Biochemist: What is the target, and where does the binder sit on it?

Structural biologist: It is a bacterial transposase, possibly just one domain of it. The binder, a nanobody, is modelled against a mostly helical surface that includes a short stretch of loop.

Biochemist: Here is the target sequence: CQFHFLRNIFTTIPKKNSKSFREAVKGIFKFTDINLAREAKNRLIHDYIDQPKYSKACASLDDGFEDAFQYTVQGNSHNRLKSTNLIERLNQE

And the starting nanobody: QVQLVESGGALVQPGGSLRLSCAASGFISSNSMFRWYRQAPGKEREWVAYIFFSNNYKSYEDSVKGRFTISRDDARNTVYLQMNSLKPEDTAVYYCAKSDKVGGSWTRTSWGQGTQVTVSS

Structure prediction before any mutation:
């Protein structure tokens, strides 16, 4: 479900010339502290909000961020390992 | 469709304080983000501060940290920029910008007309 959340974000943006955005989104989920992750999420949205090709992705990220972290905590006691695994699976796409 | 009106710009002495206002037509909601920008003559417009209404998260450009404070007044549909310890390099036209999430996307940013701040002895 974190995997589907991030996959859905990445399907709304161009495949080319979007490396910086993709790396920034993945970086958010490398944090173990949700407060630091939230700060990174807000900064990412600010940095990309004026580029129309990212407007849907930024809205989806903002809307689903809290549930994605909470869902991981509720559904899995290995939440830090799951976040790492999610990032690795997204890299295979 | 959303209109923003900045006010409060003035001529002030170095070390002085000034409060800018950005009044918005229509609702400010938890889906809103406001930003302040400034543009000095002959320079590019630069970001100053932003506030996310969903969690009241605020951030500032390095040169204004500790001197400027962005805040909100939901009842008046207004965002403020309190500017303290003003320096000549703060002289600029200050612009307010507002963006909202609607229908699963962030709207195109709305901009105000600007208000002139001049810091001079």
């Amino acid at each position: 479900c974190q995997f589907h959340f991030l996959r859905n974000i990445f399907t709304t943006i161009p495949k080319k010339n979007s490396k910086s955005f993709r790396e920034a989104v993945k970086g958010i989920f490398k944090f173990t502290d949700i407060n630091l992750a939230r700060e990174a999420k807000n900064r990412l949205i600010h940095d990309y909000i004026d580029q129309p090709k990212y407007s849907k992705a930024c809205a989806s990220l903002d809307d689903g961020f809290e549930d994605a972290f909470q869902y991981t905590v509720q559904g899995n006691s290995h939440n830090r390992l799951k976040s790492t695994n999610l990032i690795e699976r997204l890299n295979q796409e | 469709q959303v209109q923003l009106v900045e006010s409060g710009g003035a001529l002030v002495q170095p070390g002085g304080s000034l409060r800018l206002s950005c009044a918005a037509s229509g609702f400010i909601s938890s889906n809103s983000m406001f930003r302040w920008y400034r543009q000095a003559p002959g320079k590019e417009r630069e970001w100053v501060a932003y506030i996310f209404f969903s969690n009241n998260y605020k951030s500032y450009e390095d040169s204004v940290k500790g001197r400027f404070t962005i805040s909100r007044d939901d009842a008046r549909n207004t965002v403020y920029l309190q500017m303290n310890s003003l320096k000549p390099e703060d002289t600029a036209v200050y612009y307010c910008a507002k963006s909202d999430k609607v229908g699963g996307s962030w709207t195109r940013t709305s901009w105000g007309q600007g208000t002139q701040v001049t810091v001079s002895s």

Numbering is sequential along each chain. How are candidates judged?

Structural biologist: Each is compared with the template, the best design so far. The structures and binding effects are all computed estimates that only experiments could confirm.

Biochemist: In CDR2, the nanobody's F52 rests against target N42 and I45. What does F52H do?

Structural biologist: Predicted affinity falls, so the template stays. No reliable pose emerges to explain why histidine suits this spot less well.

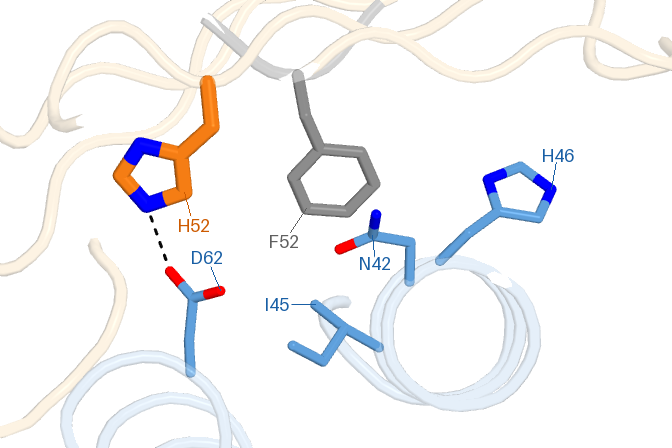
F52H beside target N42, I45, H46 and D62, with the old side chain gray, the new one orange and target residues blue. Here and below, any dashes link polar atoms that lie close in one sampled model; the discussion ignores those that don't recur across predictions.

Biochemist: In CDR3, K101 forms salt bridges with target D62 and D63, while G104 grazes target K56 and A59. What about K101H with G104Y?

Structural biologist: Predicted affinity is far lower, and the binder's placement is uncertain. Shorter, mostly neutral histidine could forfeit the salt bridges, and tyrosine could crowd the helix, but their effects aren't separated.

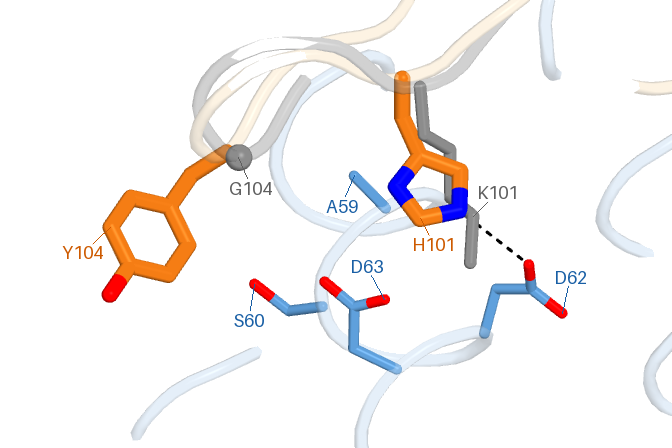
K101H and G104Y with target A59, S60, D62 and D63.

Biochemist: R35 in CDR1 lies against target H46 and pairs with target D50. And R35L?

Structural biologist: Predicted affinity decreases. There is no dependable structure, but leucine cannot form that salt bridge, which is probably the cost.

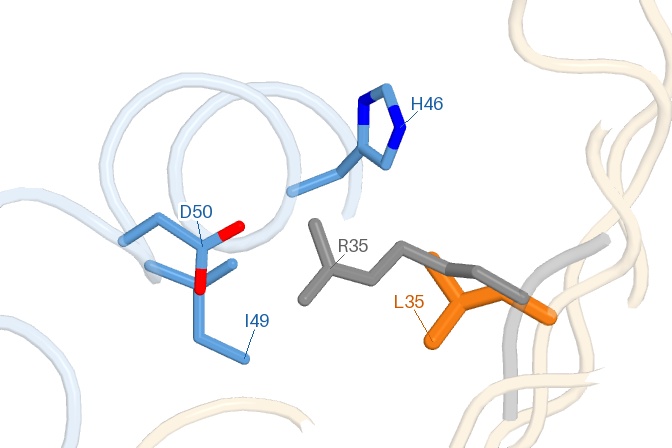
R35L with target H46, I49 and D50.

Biochemist: R108 in CDR3 has no consistent target contact. How does R108K fare?

Structural biologist: Predicted affinity is about the same, so arginine stays. Lysine keeps the charge and likewise finds no steady partner.

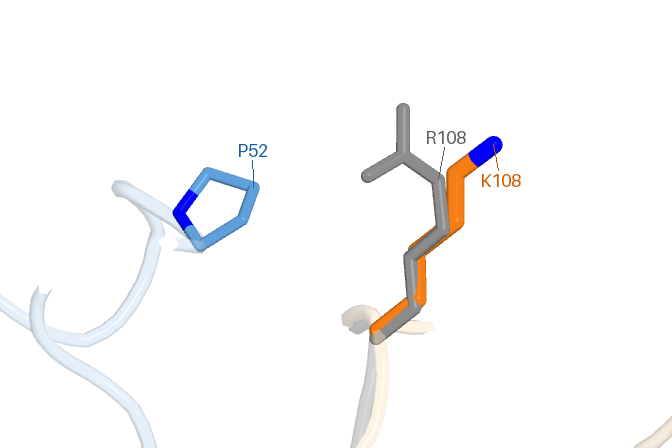
R108K with target P52.

Biochemist: What about G104I, at the glycine that skims target K56 and A59?

Structural biologist: Predicted affinity falls sharply. The pose is unreliable, but I infer there is little room for bulk against this helix, which also fits the candidate containing G104Y.

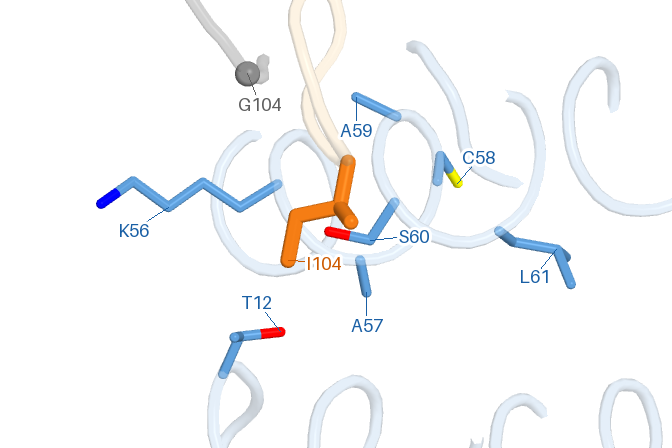
G104I laid onto the template's pose, near target K56, A59 and S60.

Biochemist: Y57 in CDR2 leans on target E39 and N42. Suppose Y57R comes with R108F, at the arginine lacking a steady contact?

Structural biologist: Predicted affinity is much lower, with no trustworthy pose. Losing the tyrosine ring's packing is a plausible cause, though R108F may contribute.

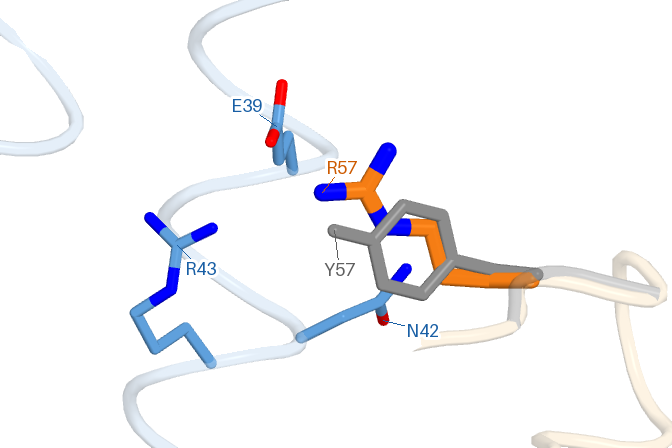
Y57R laid onto the template's pose, with target E39, N42 and R43.

Biochemist: N55 in CDR2 brushes target R38, while S105 in CDR3 hydrogen-bonds to target S55 and touches K56. What do N55D and S105G give?

Structural biologist: Predicted affinity is essentially unchanged, so neither is kept. The aspartate meets target R38, forms a salt bridge with K41 and hydrogen-bonds to N42. Glycine makes only glancing contact, although binder W106 gains a backbone hydrogen bond to target S55. Gains and losses may cancel.

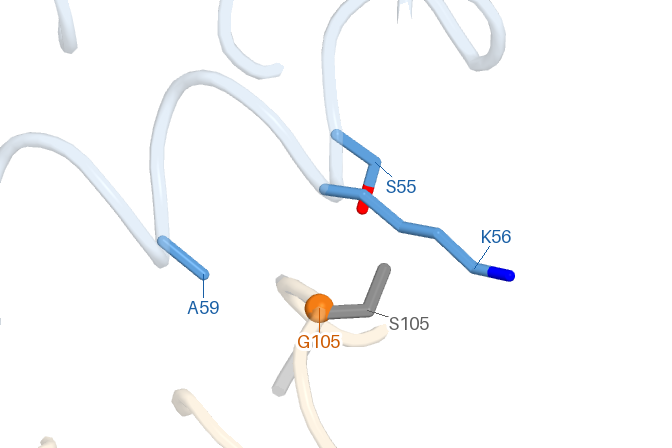
S105G with target S55, K56 and A59.

Biochemist: T109 in CDR3 hydrogen-bonds to target D50. What happens with T109S?

Structural biologist: Predicted affinity holds about level, and threonine remains. Serine keeps that bond and adds one through the backbone, so threonine's methyl group seems unimportant.

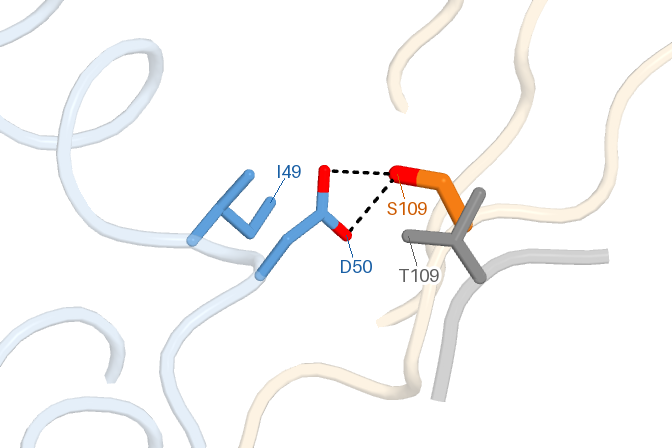
T109S with target I49 and D50.

Biochemist: And F52V with S105T, changing the ring on target N42 and I45 and the serine on target S55 and K56?

Structural biologist: Predicted affinity is lower. Both mutations introduce branching next to the backbone, which may fit awkwardly, but without a credible pose or separate changes I can't assign blame.

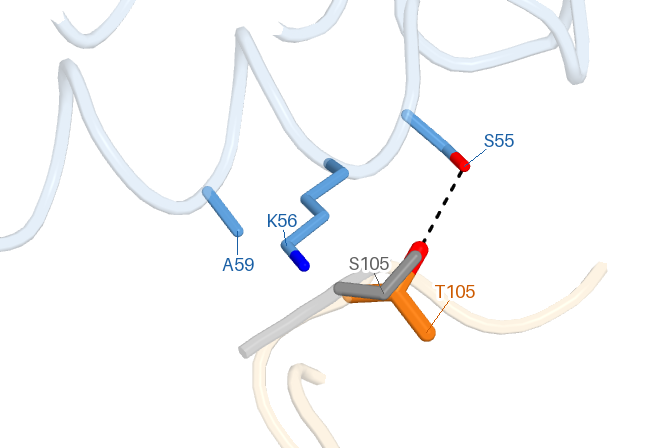
S105T with target S55, K56 and A59.

Biochemist: What about N55D with S105A, again replacing the asparagine near target R38 and the serine bonded to target S55?

Structural biologist: Predicted affinity rises, and this candidate becomes the template. Binder D55 pairs with target K41 and hydrogen-bonds to N42, while the alanine nestles against target S55 and K56. Only a methyl group distinguishes this from the N55D and S105G candidate, so alanine seems to help, perhaps by packing or by steadying the loop.

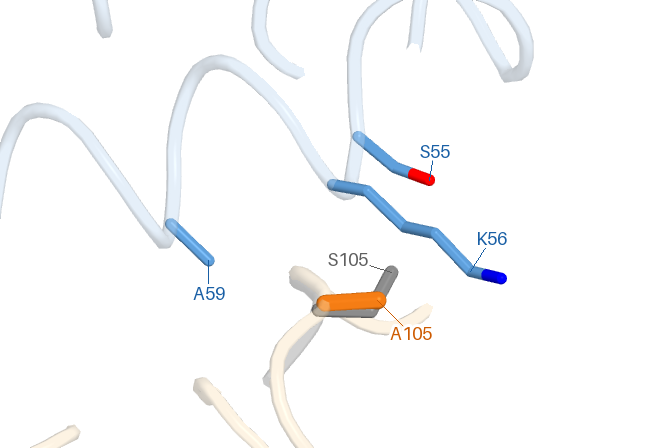
S105A with target S55, K56 and A59.

Biochemist: With A105 against target S55 and K56, how does A105V do?

Structural biologist: It lowers predicted affinity. Valine touches only target K56, and binder W106 loses its backbone-to-backbone hydrogen bond with target S55. The branched side chain probably nudges the loop away.

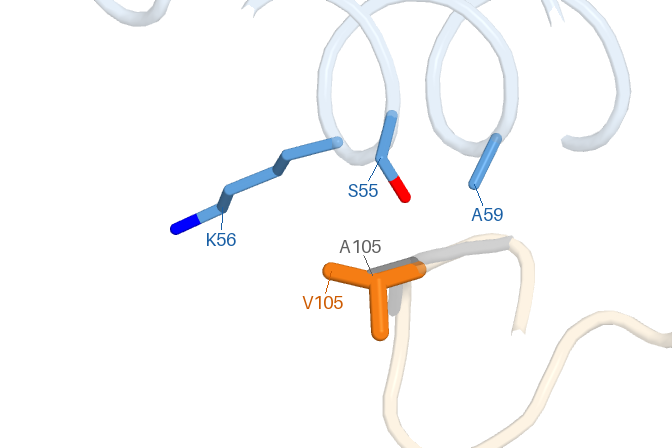
A105V with target S55, K56 and A59.

Biochemist: K101 pairs with target D62 and D63, and A105 contacts target S55 and K56. What of K101R with A105G?

Structural biologist: Predicted affinity decreases steeply, and no convincing pose appears. Glycine already looked less favorable than alanine, and arginine may fit poorly despite its charge, but its share is unknown.

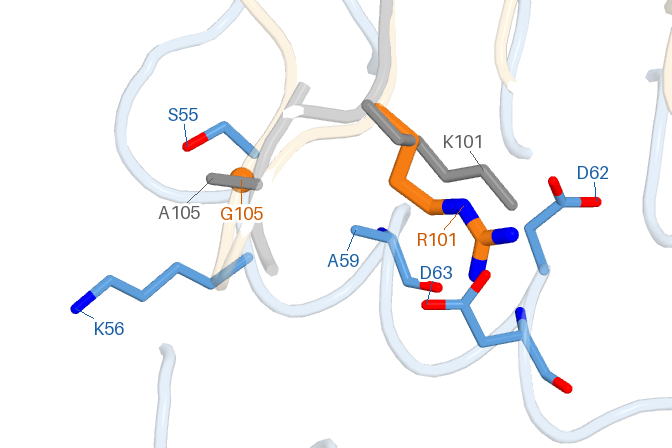
K101R and A105G laid onto the template's pose, with target S55, K56, A59, D62 and D63.

Biochemist: F52 still sits on target N42 and I45. What does F52I do?

Structural biologist: Predicted affinity is higher, so I52 joins the template. It touches only target N42, but binder M33 now reaches target H46, and binder S54 hydrogen-bonds to target D62. Replacing the ring may let these neighbors settle closer.

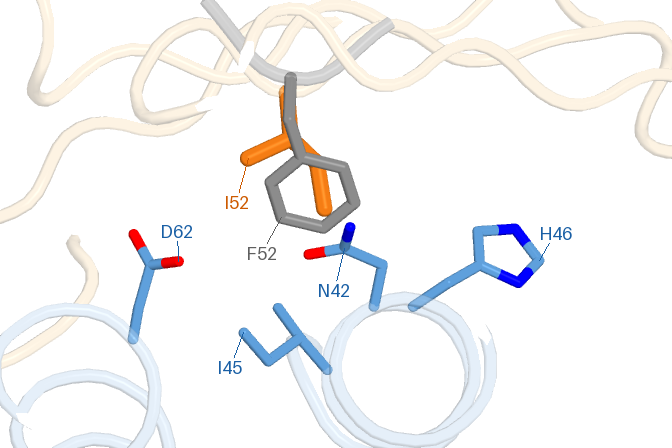
F52I with target N42, I45, H46 and D62.

Biochemist: And I52V, at that contact with target N42?

Structural biologist: Predicted affinity falls. Valine still meets N42, but those M33 and S54 contacts disappear, as does binder W106's packing against target D62. Smaller size alone apparently isn't enough.

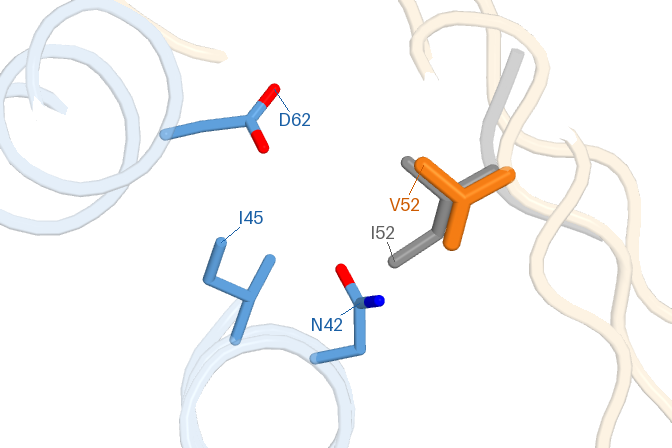
I52V with target N42, I45 and D62.

Biochemist: Binder R35 contacts target H46 and D50. Binder Y50, in CDR2, lies against target N42 and H46 and bonds to N42's backbone. What about R35Q with Y50L?

Structural biologist: That pair's predicted affinity is lower. Glutamine has no lasting contact, leucine keeps only target H46, and nearby packing shifts. Losing the salt bridge, the hydrogen bond or both could explain it.

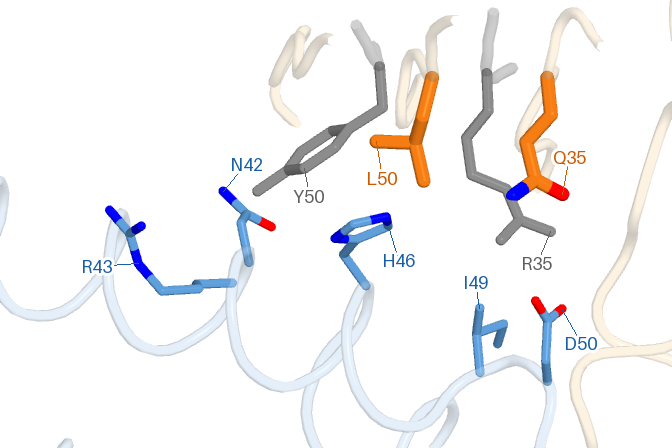
R35Q and Y50L with target N42, R43, H46, I49 and D50.

Biochemist: I52 rests on target N42. How does I52N fare?

Structural biologist: Predicted affinity increases greatly, making this the template. Asparagine hydrogen-bonds to target N42 and D62, though binder M33 loses its contact with target H46. Its amide seems to have the reach and geometry to link two polar residues, which hydrophobic side chains cannot do and histidine's ring presumably does poorly.

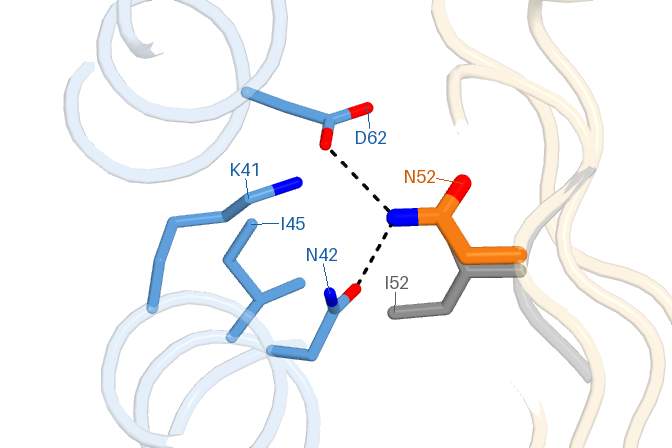
I52N with target K41, N42, I45 and D62.

Biochemist: What about Y50H, at the tyrosine touching target H46 and bonding to N42's backbone?

Structural biologist: Predicted affinity is far lower. Histidine retains target H46 but loses N42 entirely. Like leucine, it is probably too short to stand in for tyrosine's hydroxyl.

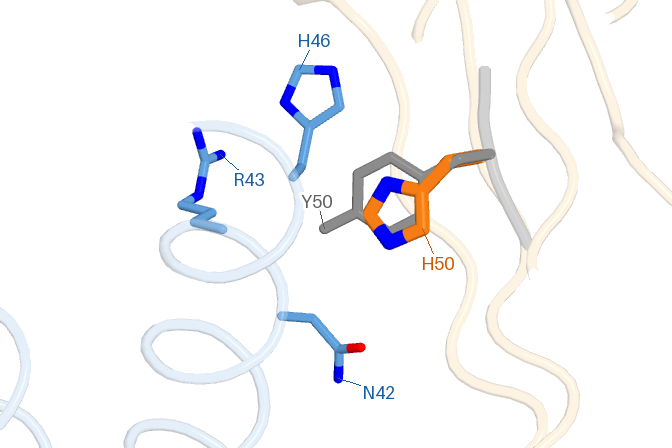
Y50H with target N42, R43 and H46.

Biochemist: M33 in CDR1 now only grazes target N42, I45 and I49, while T109 bonds to target D50. What do M33F and T109A give?

Structural biologist: Predicted affinity rises, and both enter the template. Phenylalanine packs against target I45, H46 and I49, while alanine gives up the hydrogen bond. Covering that largely hydrophobic patch is a plausible gain, but neither mutation appears alone.

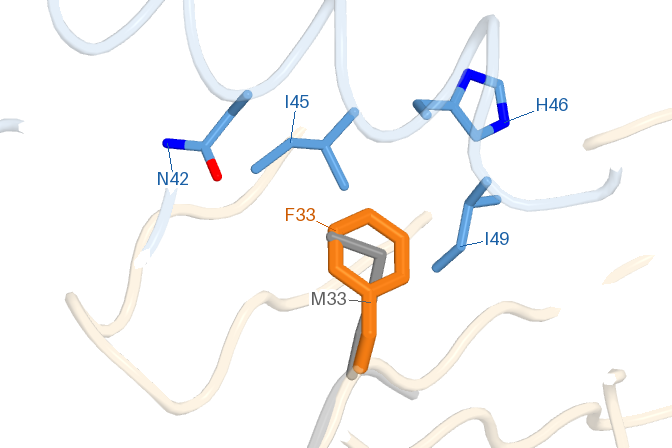
M33F with target N42, I45, H46 and I49.

Biochemist: Binder D55 engages target R38, K41 and N42, and sits near the like charge of target D62. And D55T?

Structural biologist: Predicted affinity falls a long way, so aspartate stays. Threonine holds no steady contact, and a new hydrogen bond from binder Y37 to target H46 doesn't compensate. Aspartate's salt bridge and hydrogen bond likely outweigh any repulsion.

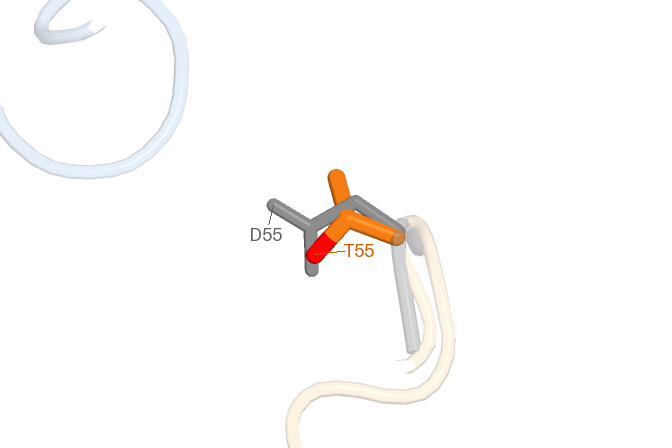
D55T with the earlier binder laid onto the new pose and no target residue close enough to draw.

Biochemist: Which design is best overall?

Structural biologist: The one carrying M33F, F52N, N55D, S105A and T109A. Its interface is confidently modelled, and its predicted affinity is far higher than the starting nanobody's.

Its sequence is: QVQLVESGGALVQPGGSLRLSCAASGFISSNSFFRWYRQAPGKEREWVAYINFSDNYKSYEDSVKGRFTISRDDARNTVYLQMNSLKPEDTAVYYCAKSDKVGGAWTRASWGQGTQVTVSS

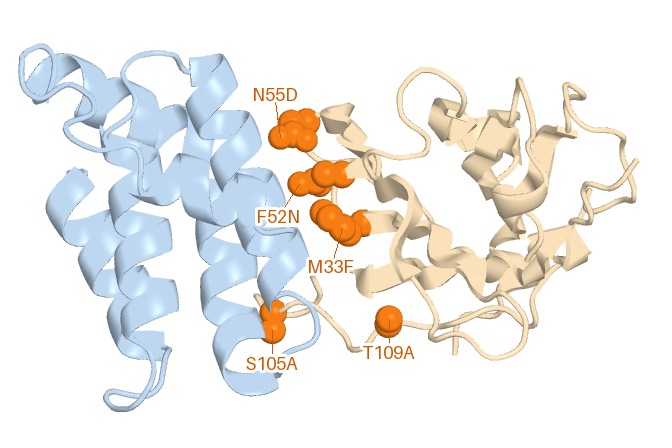
The final complex, with the target pale blue, the binder pale orange and side chains that differ from the start as orange spheres.

Biochemist: So what does this target want from a binder?

Structural biologist: The predictions favor aromatic packing bordered by well-matched polar groups. Binder F33 and W106 cover target I45 and I49, binder W47 and Y50 meet target H46, and binder Y57 lies on target E39 and N42. Position 50 favors tyrosine, which reaches the target backbone, and position 52 an amide linking target N42 and D62.

Opposite charges surround these: binder R35 with target D50, binder D55 with target K41, and binder K101 with target D62 and D63. In CDR3, glycine at 104 and alanine at 105 fare best, while 108 and 109 tolerate conservative changes. The predictions argue against breaking those charge pairs, shortening Y50, placing histidine or valine at 52, or adding bulk at 104 and 105.